# Reading a minibinder interface, mutation by mutation

The target was an N-acetyltransferase.

Target sequence: MIASPDFVRSIITHPDVWPHLSEDGDDPAEFEPADAVYFRYGDFGFVEFRACGRHWYQAHIAMLRGTPRVQSFARLCMEIMRRDHGALAFTGFIPATNRAALINALRCGFSEEGRMKNVFLKNGQLVDMVVMGAR

Starting minibinder sequence: YEWARFLRELLRYIMRRRGRAGEVEEELIEEAVELMVRLQNDSVSDEERVQSIQLRQEIEKELGLPPLFLFHF

Modelled complex:
């Protein structure tokens, strides 16, 4: 299913999503979809892959609260990226305070490859950014 | 840091795809990455950290990057 720019914008700015993804100072009105591969998951959200090179992609996910089978969908999207786009490596950045996202990434085959200490400002608090990788 | 190399390569790739690759963009990319590298130093004060994050955000805007471009899951 193809994610339109309007759909991507609607998910990113949704109250279920924006507060968990944004950094202090981010303006939702300034958001623009990336030049990336998008996979729409019904009306629940999307998975996004941005090329970082020929075979390397930055992975992003945005889903409404209570979305079922997110891990199965994300794994399917990664297999499509490997099969149809030649993806060999994926990288994701996840705030350390977002434990659900970290667990989901681990279950999708990501592992922690690094940590950027105190680079993210959220609700007046300095937060680490966890660097996750998958092959 | 391997992630610093990744961010430099990512940002350079993006600027090339947008047709904006140039000397100014290279300087901005390096400044943004170096701000984040400096934040890894335990002796940096919380005030200095907040200022560095805000400057990184301004650099992202100058490079034409929308919110959530680098940091989200």
């Amino acid at each position: 299913m193809i994610a339109s720019p309007d759909f991507v914008r609607s998910i990113i700015t949704h109250p279920d999503v924006w507060p968990h993804l944004s950094e202090d100072g981010d303006d939702p009105a300034e958001f623009e979809p990336a030049d990336a591969v998008y996979f729409r998951y019904g009306d629940f959200g999307f998975v996004e892959f941005r090329a970082c090179g020929r075979h390397w992609y930055q992975a992003h996910i945005a889903m409404l609260r209570g979305t079922p089978r997110v891990q199965s969908f994300a794994r399917l999207c990664m297999e499509i990226m490997r099969r149809d786009h030649g993806a060999l490596a994926f990288t994701g950045f996840i705030p350390a305070t977002n434990r659900a996202a970290l667990i989901n990434a681990l279950r999708c085959g990501f592992s922690e490859e690094g940590r950027m200490k105190n680079v993210f400002l959220k609700n007046g608090q300095l937060v680490d950014m966890v660097v996750m990788g998958a092959r | 840091y391997e992630w610093a190399r990744f961010l430099r390569e990512l940002l350079r790739y993006i600027m090339r795809r947008r047709g904006r690759a140039g000397e100014v963009e290279e300087e901005l990319i390096e400044e943004a990455v170096e701000l984040m590298v400096r934040l890894q130093n335990d002796s940096v004060s919380d005030e200095e950290r907040v200022q560095s994050i805000q400057l990184r955000q301004e650099i992202e805007k100058e490079l034409g990057l929308p919110p959530l471009f680098l940091f989200h899951f």

All structures and binding outcomes here were computed predictions, not laboratory measurements.

## The binder's helices and C-terminal tail

The first candidate carried Q40Y in helix 2, where Gln40 had rested against target Met116 and Lys117 and hydrogen-bonded to the latter's backbone. The mutation appeared to leave predicted affinity lower. No reliable pose emerged, but a rigid ring may have been unable to reproduce glutamine's hydrogen bond.

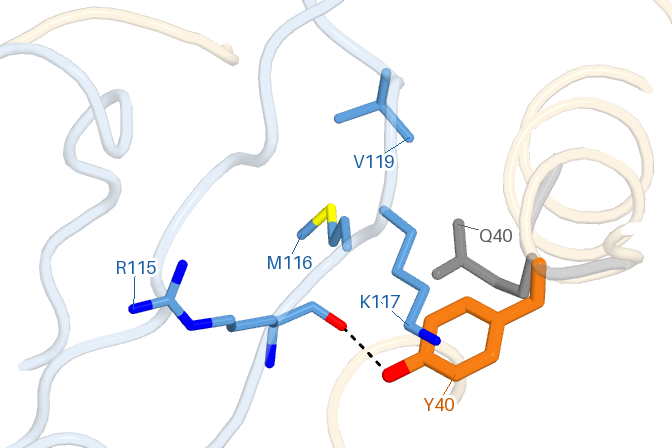
Q40Y, with the old side chain gray, the new one orange, and target Arg115, Met116, Lys117 and Val119 blue. In every panel, a dashed line is a polar contact in that particular model; the text counts only contacts that most of the models share.

H72N changed a tail histidine that had touched target Leu21 and hydrogen-bonded to target His60. This tended to leave modelled binding alone. Asn72 still lay against His60, suggesting that the hydrogen bond was dispensable.

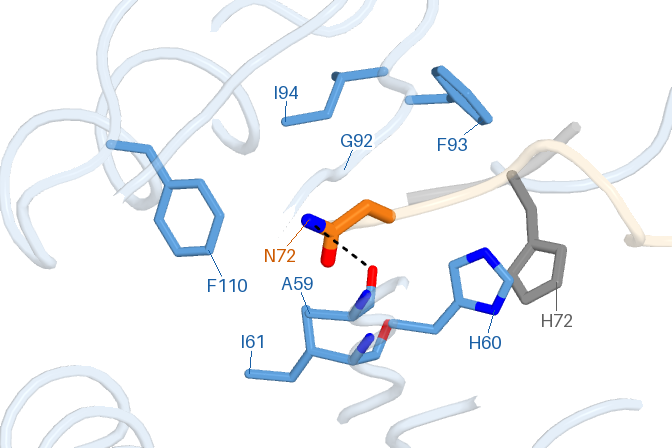
H72N near target His60, Ile61 and Ile94, with the old binder laid onto the new pose.

Y13I replaced a helix 1 tyrosine that had leaned on target Ala51. Predicted binding was on par with the running best. Ile13 met target Cys52 instead, plausibly trading one modest nonpolar contact for another.

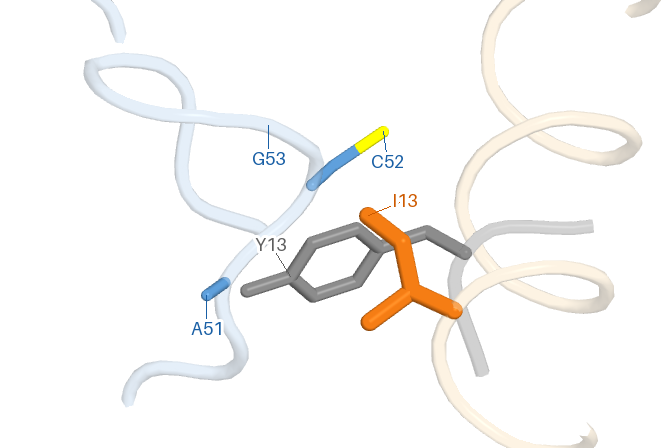
Y13I beside target Ala51, Cys52 and Gly53.

K61R altered a helix 3 lysine that had only grazed target Glu30. This candidate was predicted to bind much like the running best. Arg61 found no lasting partner, and there had probably been little to lose.

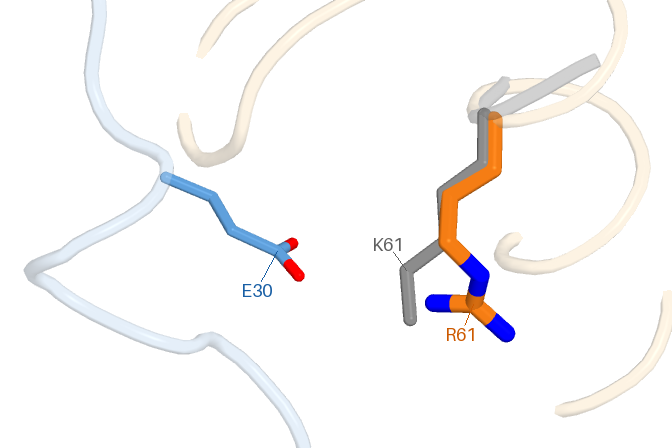
K61R with target Glu30.

## Around target Trp18 and Glu23

L68D changed a tail leucine nestled among target Ile12, Trp18, Leu21 and Ser22. Following this mutation, the binder was predicted to bind far more weakly. It could not be placed with confidence, probably because a carboxylate pays heavily for leaving water to enter mostly nonpolar surroundings.

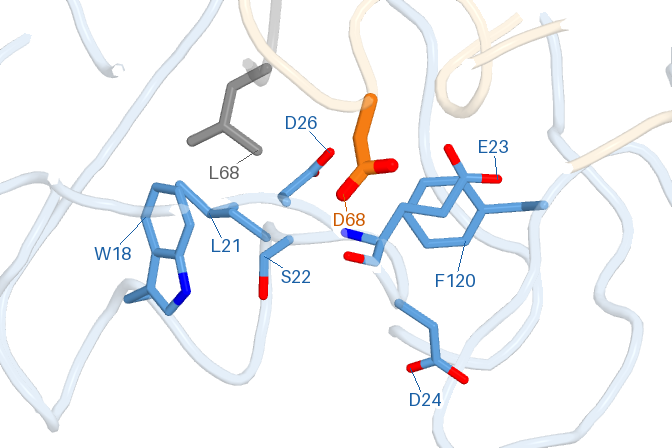
L68D laid onto the earlier pose, near target Trp18, Leu21, Ser22 and Asp26.

R56M replaced a helix 3 arginine that had formed a salt bridge with target Glu23 and a hydrogen bond to the backbone of target Val119. Computed affinity came out far lower. There was no dependable pose to inspect, but methionine's inability to supply either polar interaction was the likely cause.

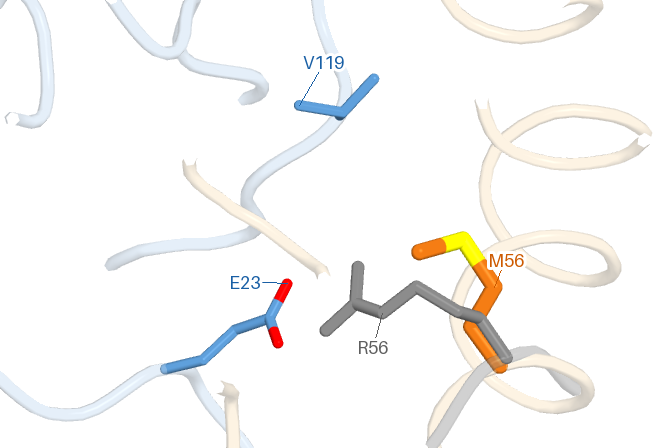
R56M laid onto the earlier pose, with target Glu23 and Val119.

L68W returned to the leucine in the patch around target Trp18 and Leu21. Modelled binding stayed about the same. Trp68 merely brushed target Asp26, and binder His72 lost target His60, while binder Ile14 and Phe73 gained target Arg50 and Phe110, respectively. Those gains may have compensated. Set beside L68D, this suggested that charge was more harmful here than losing leucine's exact fit.

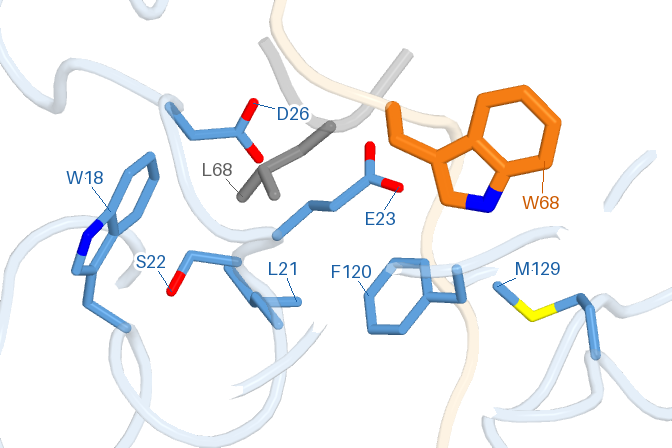
L68W with target Trp18, Leu21, Asp26 and Phe120.

P67V changed a tail proline lying against target Asp26, Glu30 and Phe31. Predicted binding roughly matched the running best, still the starting design. Val67 kept the first two contacts and exchanged Phe31 for target Trp18, so proline's ring seemed unnecessary.

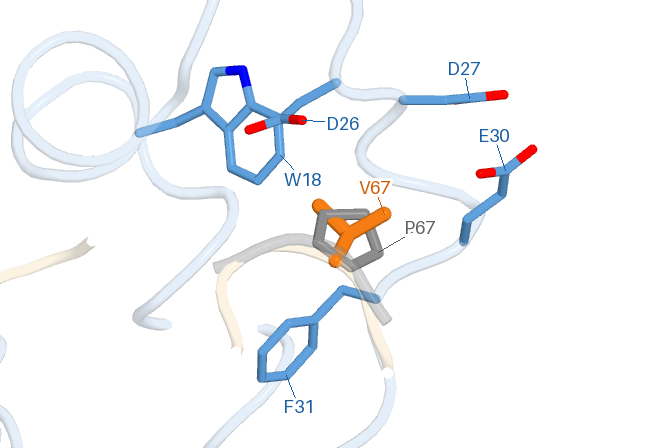
P67V among target Trp18, Asp26, Glu30 and Phe31.

## The target's strands and loops

F6M replaced a helix 1 phenylalanine that had covered target Cys52, Trp56, Thr91 and Phe93. This candidate was predicted to bind more tightly and became the running best. Met6 touched target Trp56, Phe93 and Val131, and its flexible chain may have followed the strand surface better than a flat ring. Elsewhere, binder Arg49 lost contact with target Asn118.

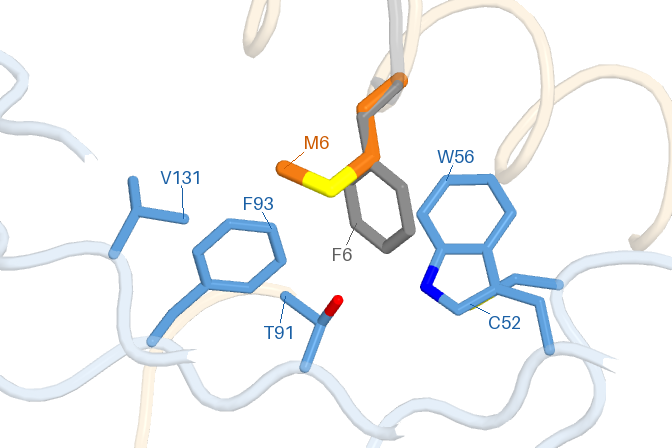
F6M against target Cys52, Trp56, Thr91, Phe93 and Val131.

R49K altered a helix 3 arginine that now touched only target Leu126. Following this mutation, modelled binding was stronger, and it was carried forward with F6M. Lys49 reached both Leu126 and target Asn118, perhaps because its slimmer end fitted more easily while retaining the positive charge.

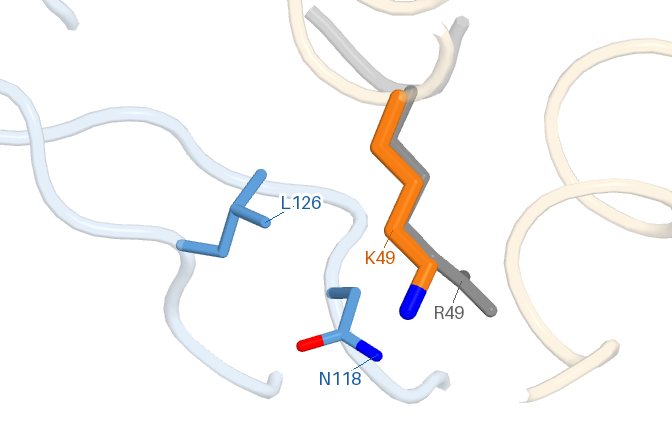
R49K beside target Asn118 and Leu126.

P67L revisited the tail proline resting on target Asp26, Glu30 and Phe31. It seemed to leave predicted affinity where it was, and was not kept. Leu67 exchanged Glu30 for target Trp18, amid gains and losses elsewhere. As with valine, another nonpolar side chain apparently served equally well.

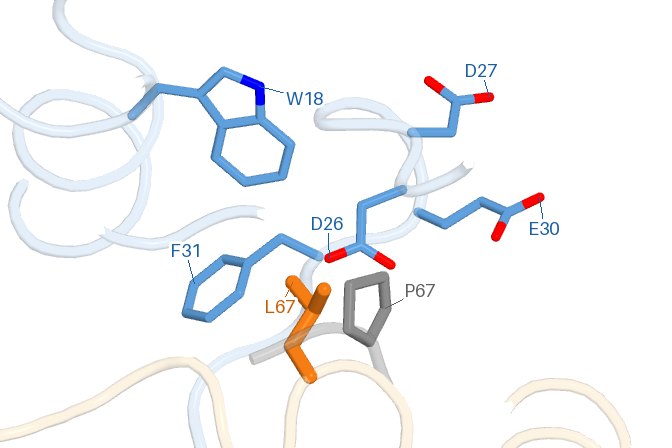
P67L among target Trp18, Asp26, Glu30 and Phe31.

Q40R changed the helix 2 glutamine that touched target Met116 and hydrogen-bonded to the backbone of target Lys117. Predicted binding was far worse than that of the running best. Arg40 still touched Lys117 but bonded to the backbone of target Arg115 instead. Binder Asp42 lost its salt bridge to Lys117, and binder Leu7 lost target Phe93 and Met116. Like tyrosine, arginine may have been too large for a site that suited glutamine.

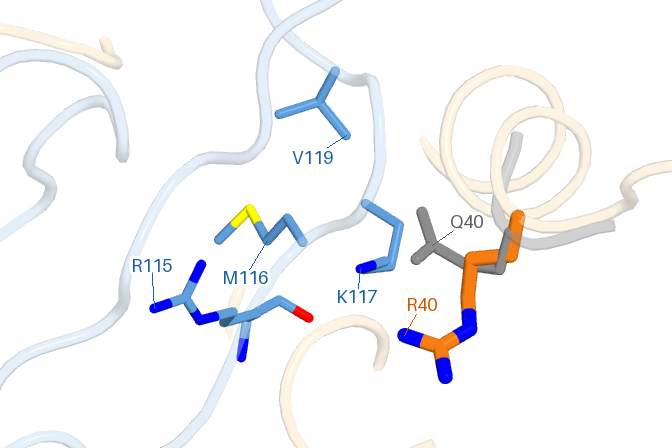
Q40R with target Arg115, Met116, Lys117 and Val119.

## Helix 1 and the contacts near target Asn118

L10I replaced a helix 1 leucine whose only partner was target Cys52. The candidate bound more tightly in the prediction, so L10I joined the running best. Ile10 retained Cys52 and added target Trp56 and Phe93. The two side chains are isomers, so branching closer to the backbone probably put the same bulk nearer those rings.

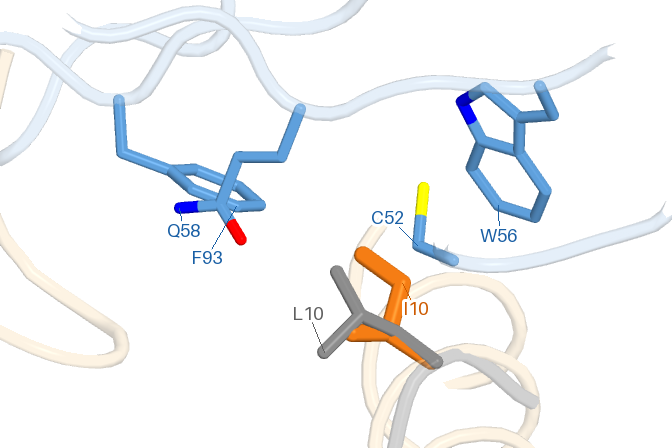
L10I with target Cys52, Trp56, Gln58 and Phe93.

L39N changed a helix 2 leucine that by then lay against target Asn118 and Val119. Afterwards, the binder was expected to bind about as strongly as before, and leucine stayed. Asn39 lost Val119 but touched Asn118 and hydrogen-bonded to its backbone, plausibly an even exchange.

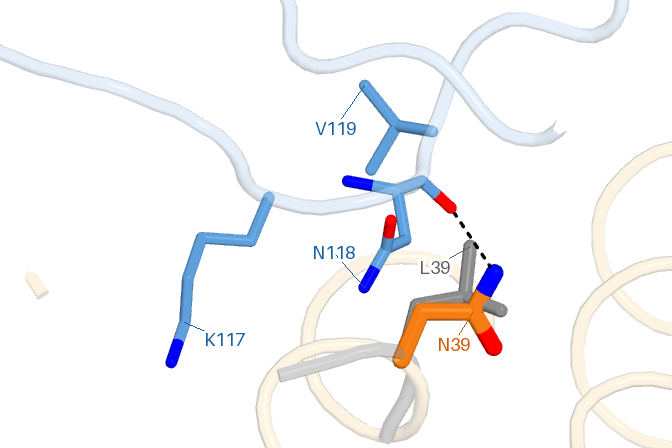
L39N beside target Lys117, Asn118 and Val119.

I14E altered a helix 1 isoleucine with no consistent target contact. Computed affinity came out higher, and the mutation was kept. Glu14 only skimmed target Arg50. Nearby, binder Glu9 gained target Trp56, while binder Arg17 traded its salt bridge with target Asp35 for simple contact and hydrogen-bonded to the backbone of target Ala51. The negative charge may have eased repulsion between Arg17 and Arg50, though the contacts did not settle the cause.

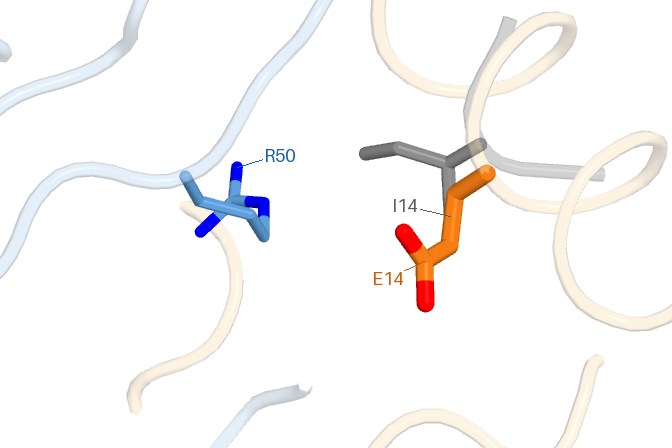
I14E with target Arg50.

K49S shortened the helix 3 lysine that lay along target Asn118 and Leu126. Modelled binding dropped sharply, and the mutation was discarded. No trustworthy pose remained. Serine was probably too short to reach Leu126, which both arginine and lysine had touched, although losing the charge could also have mattered.

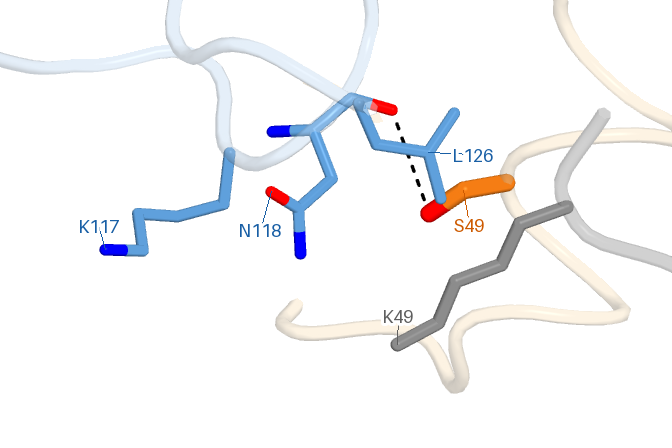
K49S near target Lys117, Asn118 and Leu126.

## The interface as a whole

The overall best was F6M+L10I+I14E+R49K, with a confidently modelled interface and far better predicted binding than the start.

Final sequence: YEWARMLREILRYEMRRRGRAGEVEEELIEEAVELMVRLQNDSVSDEEKVQSIQLRQEIEKELGLPPLFLFHF

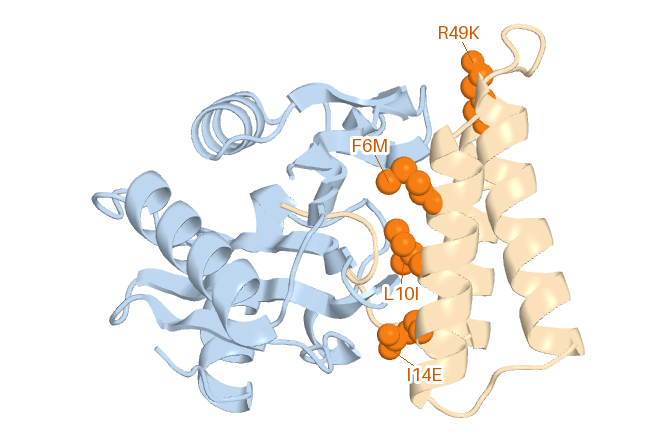
The final complex, with the target pale blue, the binder pale orange and the side chains of F6M+L10I+I14E+R49K as orange spheres.

On binder helix 1, the predictions favored well-fitted nonpolar side chains, Met6 and Ile10, against target Trp56 and Phe93, plus glutamate at position 14 near target Arg50. On helices 2 and 3, they favored Gln40 at the backbone of target Lys117, Lys49 along target Asn118 and Leu126, and Arg56 linking target Glu23 with the Val119 backbone. In the tail, they favored a hydrophobic residue at position 68.

Binder positions 13, 39, 61, 67 and 72 tolerated the mutations tried. The changes to avoid, by these predictions, were a bulkier residue at 40, a short one at 49, loss of the charged hydrogen-bond donor at 56 and a negative charge at 68.